Client: My target is elongation factor 1-beta from the TACK group: MARVAVLLTVIPSSIDVNLSELLRGIERALPADFKVLSSGEEPLAFGIKALKILVSMPEDYEGGTDALEEAVRSVQGVEDVQVEAVTRLSG
The starting binder is a nanobody: QVQLQESGGGLVQPGGSLRLSCAASGFTFSNAWMNWVRQAPEKGLEWVSAISVSGAYTYYKDSVKGRFTVSRDNAKNTLYLQMNSLKPEDAAQYYCAKDSGDYHSLFAYRGQGTQVTVSS

In silico complex, binder last:
């Protein structure tokens, strides 16, 4: 089954949100066939940092990246999520 | 040598439409995952859309969903972007980009771009 990698920027709801815990919450909310491949932090403004994550998912998943975005948005502490790129994965 | 040449940009009023084209050569186009990216003044590159090698799967940034349609004609080595209901926020230099196979440098192979200007 072909897979894609989706690069996401996750905007926390406040400076007080712990990004490590936010990532754990996101991992729990993802459908079983999705996997976080890597993560990092990026400064935004006013002391707020965004969480950057790369997520693998099936190419043919029903709803596509909309399903991924909905799952991430459902997590407490997420203000917004933006898809920054979608690319194929080998294999 | 990868070569990509974008065309079809122009000046349009808000609500208008444009169709961008990207002529590809120097690689096997039908084996390449292709992208549209754009850059507004003083901003970094922003991914807009991607399309799988066959065209069976398409992906869009949320802000353009329902307004933009990516497509490809593998017999003509050409990538397209149909842009409808254009907004001032869509004004940018648009580039087609070939997948590099490395997600750290996704948009390294792109053309010179074509300018889209939206003004009332």
């Amino acid at each position: 089954m072909a897979r894609v990698a989706v690069l996401l920027t996750v905007i926390p709801s406040s400076i007080d949100v712990n990004l490590s815990e936010l990532l754990r919450g996101i991992e729990r909310a993802l459908p079983a066939d999705f996997k976080v491949l890597s993560s990092g932090e990026e400064p935004l403004a006013f002391g707020i940092k965004a969480l950057k994550i790369l997520v693998s998912m099936p190419e043919d998943y029903e709803g596509g990246t909309d399903a991924l975005e909905e799952a991430v948005r459902s997590v407490q502490g997420v203000e917004d999520v933006q898809v920054e790129a979608v690319t194929r994965l080998s294999g | 040598q990868v070569q990509l040449q974008e065309s079809g940009g122009g000046l349009v009023q808000p609500g208008g439409s444009l169709r961008l084209s990207c002529a590809a050569s120097g690689f096997t186009f039908s084996n390449a995952w292709m992208n549209w990216v754009r850059q507004a003044p003083e901003k970094g590159l922003e991914w807009v859309s991607a399309i799988s090698v066959s065209g069976a799967y398409t992906y869009y940034k949320d802000s353009v969903k329902g307004r933009f349609t990516v497509s490809r004609d593998n017999a003509k080595n050409t990538l397209y972007l149909q842009m409808n209901s254009l907004k001032p926020e869509d004004a940018a230099q648009y580039y087609c980009a070939k997948d590099s196979g490395d997600y750290h440098s996704l948009f390294a192979y792109r053309g010179q771009g074509t300018q889209v200007t939206v003004s009332s």
Where does it sit?

Consultant: Along the target strand from V83 to R88, reaching target V4 and L54, the acidic loop at E59 and D60, and the helix bearing D66, E69 and R73. Numbering is sequential along each chain, with no antibody scheme. Every structure and outcome here is predicted rather than measured.

Client: Binder Y57, in CDR2, rests against target E59 and D60. Does Y57D weaken or strengthen the association?

Consultant: It is predicted to weaken it greatly. No reliable pose emerges, probably because the replacement brings a negative charge up to two acidic side chains.

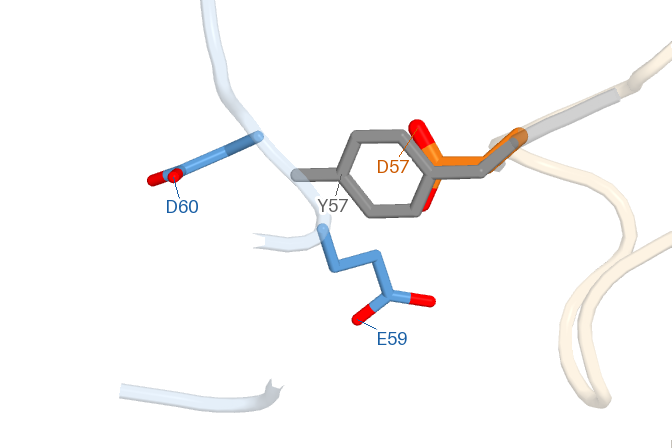
Y57D laid onto the parent's pose, with the old side chain gray, the new one orange, and target E59 and D60 blue. Throughout, dashed lines are the polar contacts of just the one model drawn; the text follows the consensus of the predictions, so the two can differ.

Client: Binder W33, in CDR1, lies against target V4, V86, T87 and R88 and hydrogen-bonds to the V86 backbone. Is W33Y expected to increase affinity?

Consultant: Yes, a large increase is expected, and this mutant becomes the parent. Tyrosine keeps target V4 and R88 and adds contact and a hydrogen bond with E59, which may explain the gain. Binder D99 also gains contacts with target T87 and the R88 backbone, and binder L106 with target A85.

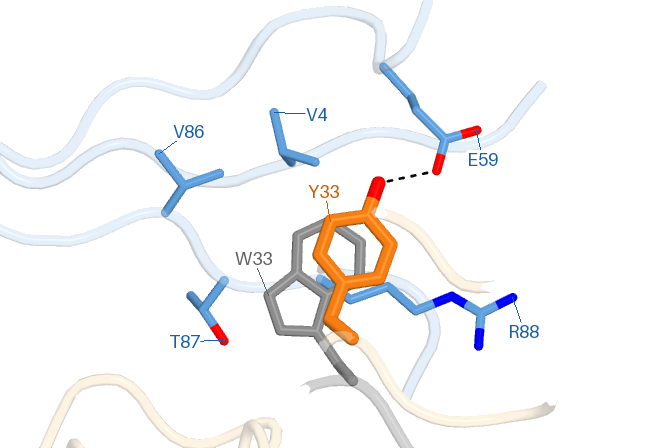
W33Y among target V4, E59 and V86 to R88.

Client: Binder G101, in CDR3, just grazes target T87 and R88. Would G101T be a stronger or a weaker candidate?

Consultant: Much weaker, the prediction suggests, with no dependable placement on the target. The loop may need glycine's small size or backbone freedom.

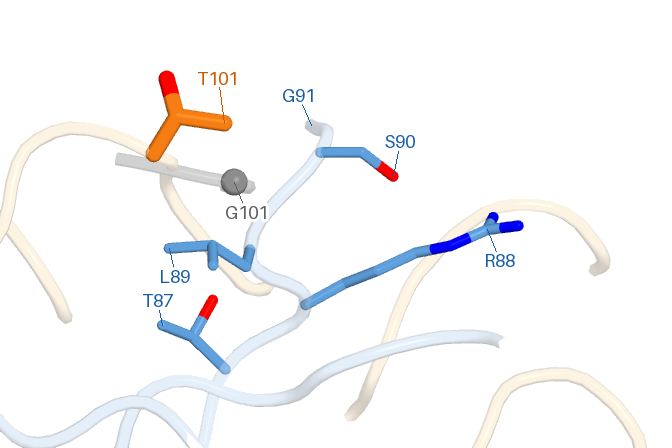
G101T beside target T87 to G91.

Client: Binder Y33 touches target V4, E59 and R88, hydrogen-bonding to E59. Does Y33F weaken or strengthen binding?

Consultant: It weakens predicted binding. Phenylalanine meets target V4, V86, T87 and R88 but not E59, and binder L106 leaves target A85. Only the hydroxyl is removed, so its hydrogen bond likely matters.

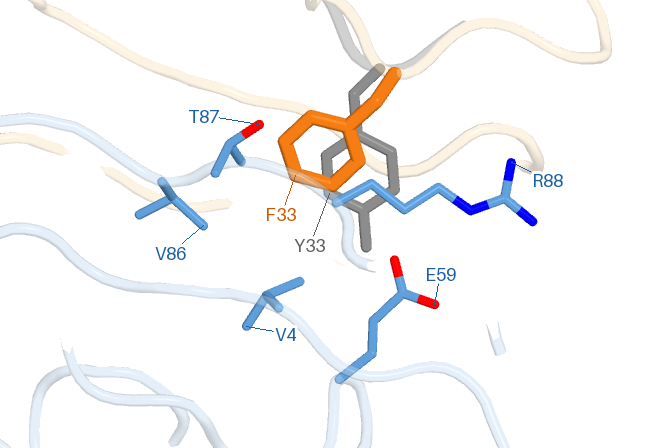
Y33F among target V4, E59 and V86 to R88.

Client: Binder Y59, in CDR2, hydrogen-bonds to the backbone of target E59 and leans on target T65 and V86. Is Y59A expected to raise affinity?

Consultant: No; a steep fall is expected, and the pose becomes uncertain. Alanine presumably can neither fill the ring's space nor reach that backbone.

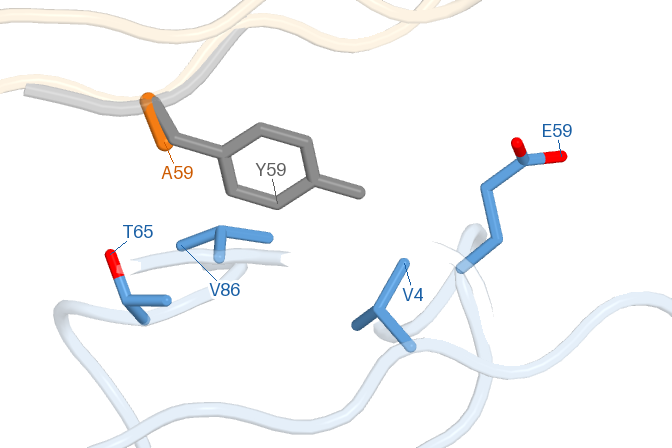
Y59A laid onto the parent's pose, with target V4, E59, T65 and V86.

Client: Binder N31, in CDR1, makes a backbone hydrogen bond to target R88. Would N31D be a stronger or a weaker candidate?

Consultant: Stronger, as modelled, so it joins W33Y in the parent. The backbone bond stays, while binder Y59 shifts from target T65 to G64. No salt bridge appears, so the contacts leave the gain unexplained, though longer-range attraction to target R88 is plausible.

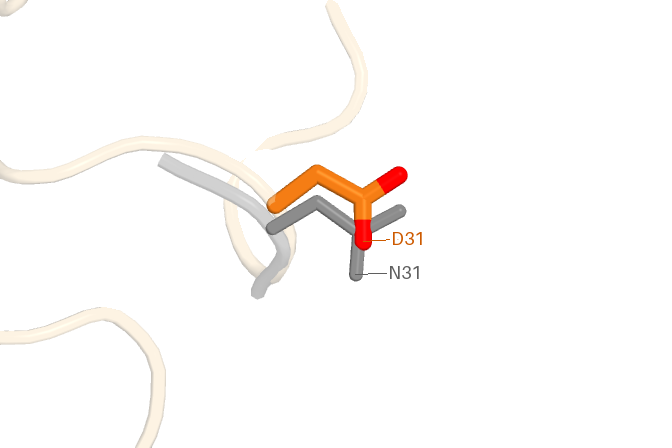
N31D, with no target residue near enough to draw.

Client: In this parent, binder Y103 in CDR3 covers target L7 and L54 and hydrogen-bonds to target S38. Does Y103K weaken or strengthen the association?

Consultant: It sharply weakens the computed association. Lysine only brushes target S38, and binder Y59 and L106 lose target G64 and A85, respectively. The two target leucines probably suit an aromatic ring better than a charged chain.

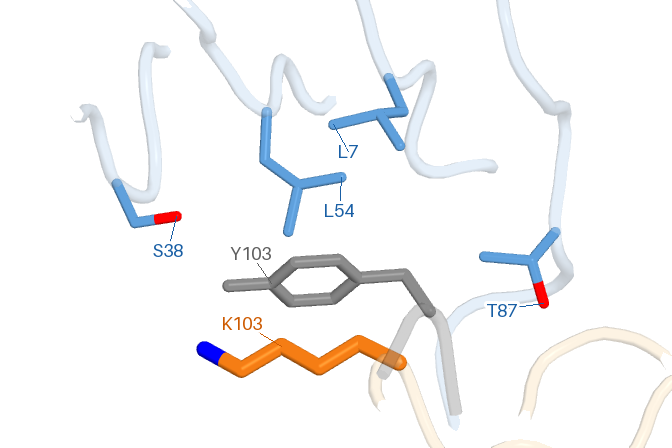
Y103K with target L7, S38, L54 and T87.

Client: Binder A50, in CDR2, scarcely reaches target V86. Is A50Y expected to increase affinity?

Consultant: No; a large decrease is expected, without a convincing pose. Light contact need not mean spare room, and tyrosine may crowd the interface.

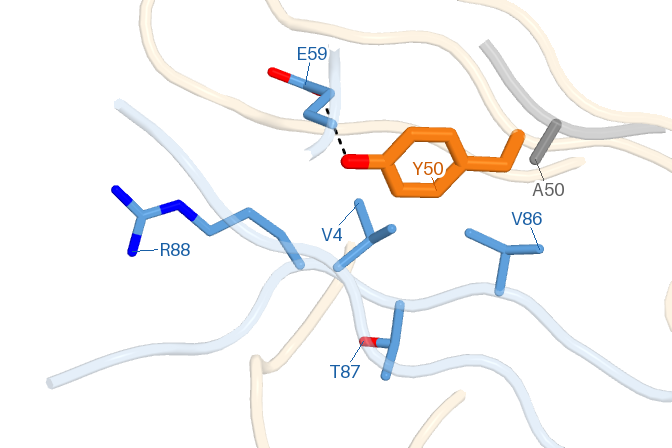
A50Y with target V4, E59 and V86 to R88.

Client: Binder Y59 now sits against target G64 and V86, still bonded to the target E59 backbone. Would Y59V be a stronger or a weaker candidate?

Consultant: Far weaker by prediction, with no settled pose. Valine fares like alanine, suggesting that a small hydrophobic group cannot replace tyrosine's reach and hydroxyl.

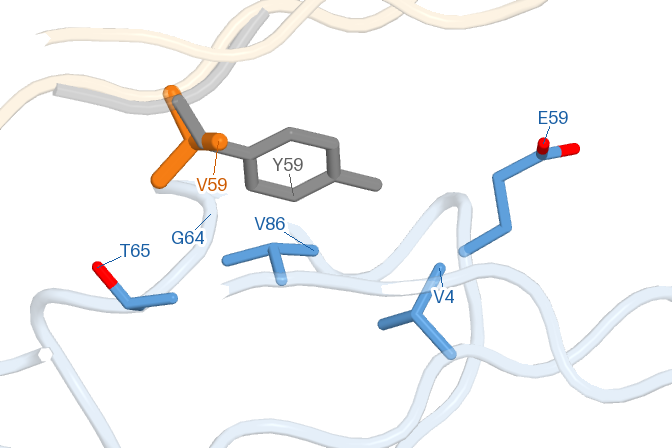
Y59V laid onto the parent's pose, with target V4, E59, G64, T65 and V86.

Client: Binder F107, in CDR3, skims target E84 and A85. Does F107H weaken or strengthen binding?

Consultant: It weakens modelled binding greatly. Histidine hydrogen-bonds to the target E84 backbone and contacts A85, and binder Y33 and N35 gain contacts along that strand. However, binder K61 loses its hydrogen bond to target V83 and salt bridge to E84, and binder K65 its bridge to target E69. Those framework losses may outweigh the gains.

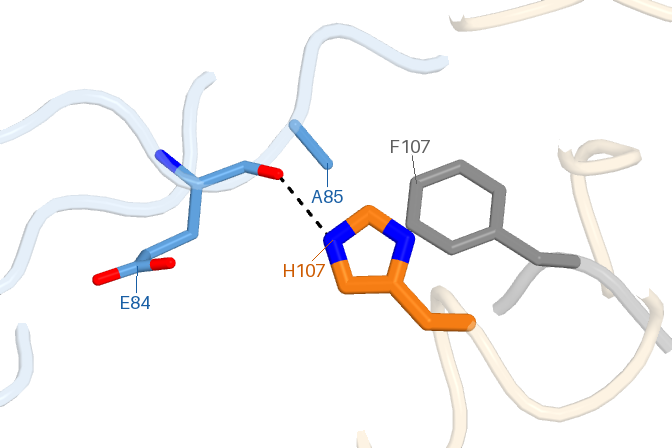
F107H beside target E84 and A85.

Client: With N31D present, binder Y33 still touches target V4 and R88 and bonds to E59. Is Y33F expected to increase affinity in this parent?

Consultant: No; here a large decrease is expected. The ring again trades target E59 for V86 and T87. Binder L106 loses target A85, and binder D31 loses its backbone bond to target R88. The hydroxyl may help hold CDR1 in place.

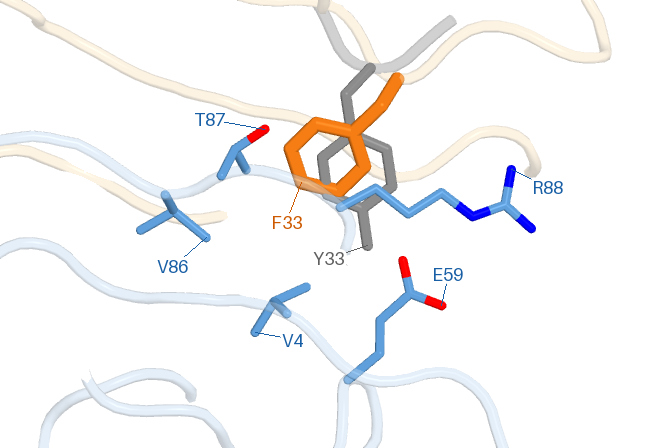
Y33F with target V4, E59 and V86 to R88.

Client: Would Y33L, replacing that same tyrosine against target V4, E59 and R88, be a stronger or a weaker candidate?

Consultant: Much weaker, as computed. Leucine lies along target V86 to R88. Binder N35 and A50 gain target V86 and binder L106 gains target L7, but binder K61 loses target V83 and E84. Like tryptophan and phenylalanine, leucine makes no bond to target E59, a likely shared drawback.

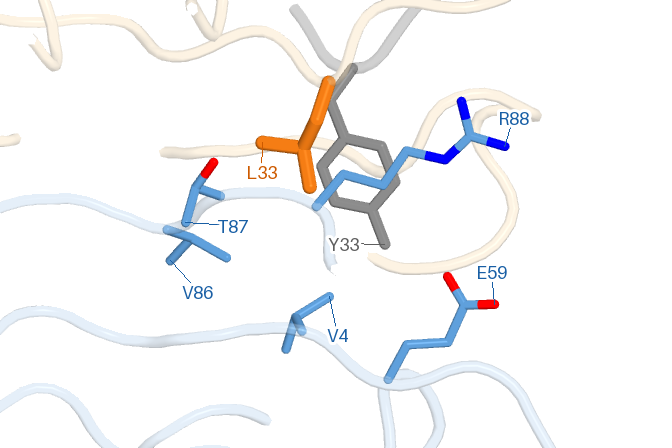
Y33L among target V4, E59 and V86 to R88.

Client: Binder Y57 still rests on target E59 and D60. Does Y57A weaken or strengthen the association?

Consultant: It is predicted to do neither, so the parent stays. Alanine hardly meets target E59, and binder D62 loses its salt bridge to target R73. The ring seems dispensable, which points to charge as the trouble with Y57D.

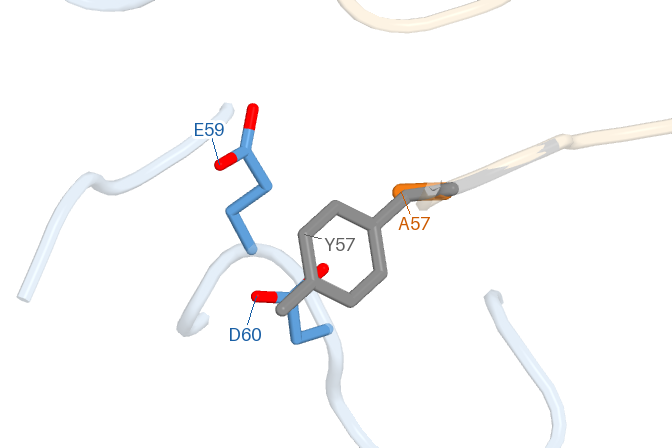
Y57A beside target E59 and D60.

Client: Binder S52, in CDR2, has only glancing contact with target E59. Is S52Y expected to raise affinity?

Consultant: No; a large drop is expected, and no trustworthy pose results. As at binder position 50, there is probably too little room for a ring.

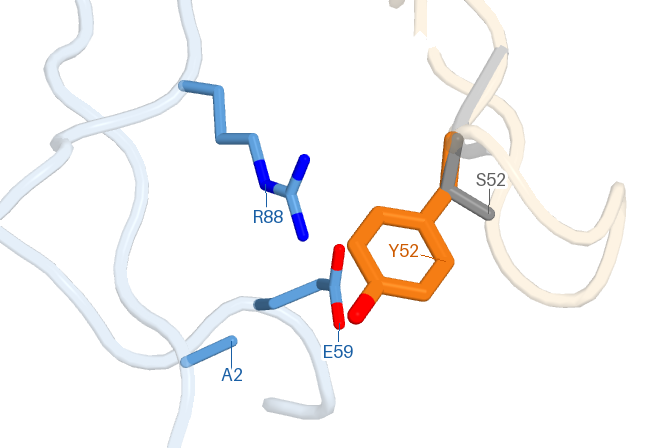
S52Y laid onto the parent's pose, with target A2, E59 and R88.

Client: Binder V53, also in CDR2, lightly touches target R88. Would V53D be a stronger or a weaker candidate?

Consultant: Stronger, the prediction suggests, and this mutant becomes the parent. Aspartate settles against target R88 and forms a salt bridge, which apparently outweighs the nearby like charge of target E59.

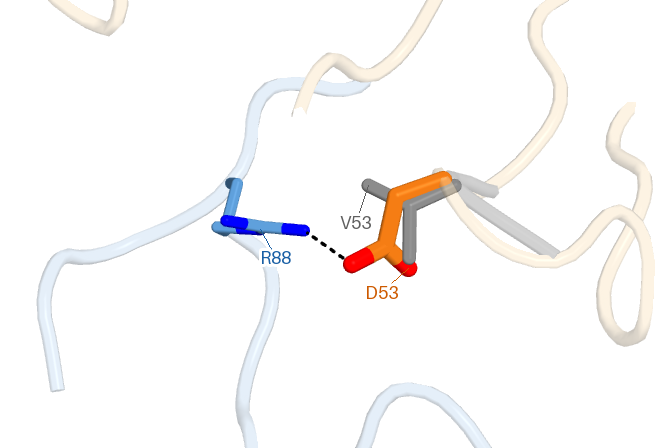
V53D beside target R88.

Client: Binder L106, in CDR3, contacts target A85. Does L106D weaken or strengthen binding?

Consultant: It greatly weakens predicted binding. Aspartate finds no lasting partner, although binder Y33 gains packing with target E59, and binder Y103 with target A5 and T87. Swapping a hydrophobic contact for an unpaired charge is the likely cost.

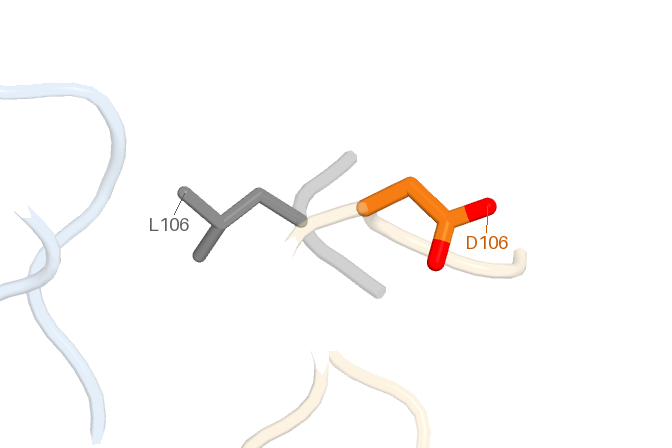
L106D, with the parent laid onto the mutant's pose and no target residue near enough to draw.

Client: Which design ranks highest overall?

Consultant: W33Y+N31D+V53D, which is predicted to bind far better than the start and has a confidently modelled interface: QVQLQESGGGLVQPGGSLRLSCAASGFTFSDAYMNWVRQAPEKGLEWVSAISDSGAYTYYKDSVKGRFTVSRDNAKNTLYLQMNSLKPEDAAQYYCAKDSGDYHSLFAYRGQGTQVTVSS

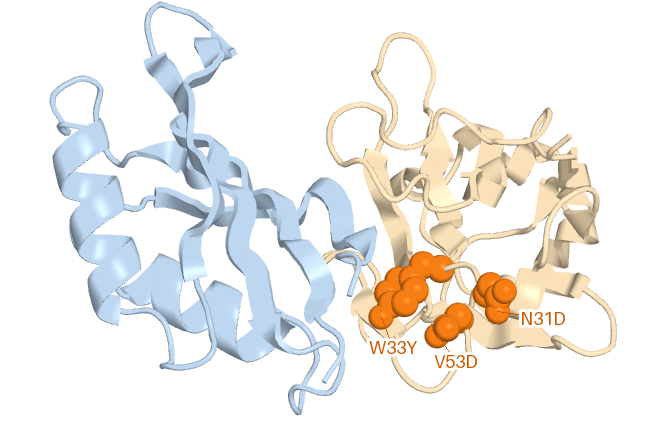
The whole final complex, with the target pale blue, the binder pale orange, and binder D31, Y33 and D53 as orange spheres.

Client: What does this target want from a binder?

Consultant: The predictions favor tyrosines at binder positions 33 and 59, hydrogen-bonding to the side chain and backbone of target E59, respectively. They also favor aspartates at binder 31 and 53, around target R88. In CDR3 they prefer aromatic Y103 on target L54, hydrophobic L106 on target A85, and phenylalanine over histidine at 107.

Binder W47, K61 and D99 hold the target strand, while binder D62 and K65 form salt bridges to the helix, though no mutant tests those positions.

The predictions argue for keeping binder A50, S52 and G101 small and against shortening binder Y59. Binder position 57 tolerates alanine, but avoid an acid there, facing the target's acidic loop, and avoid charges in place of the hydrophobic contacts at binder 103 and 106.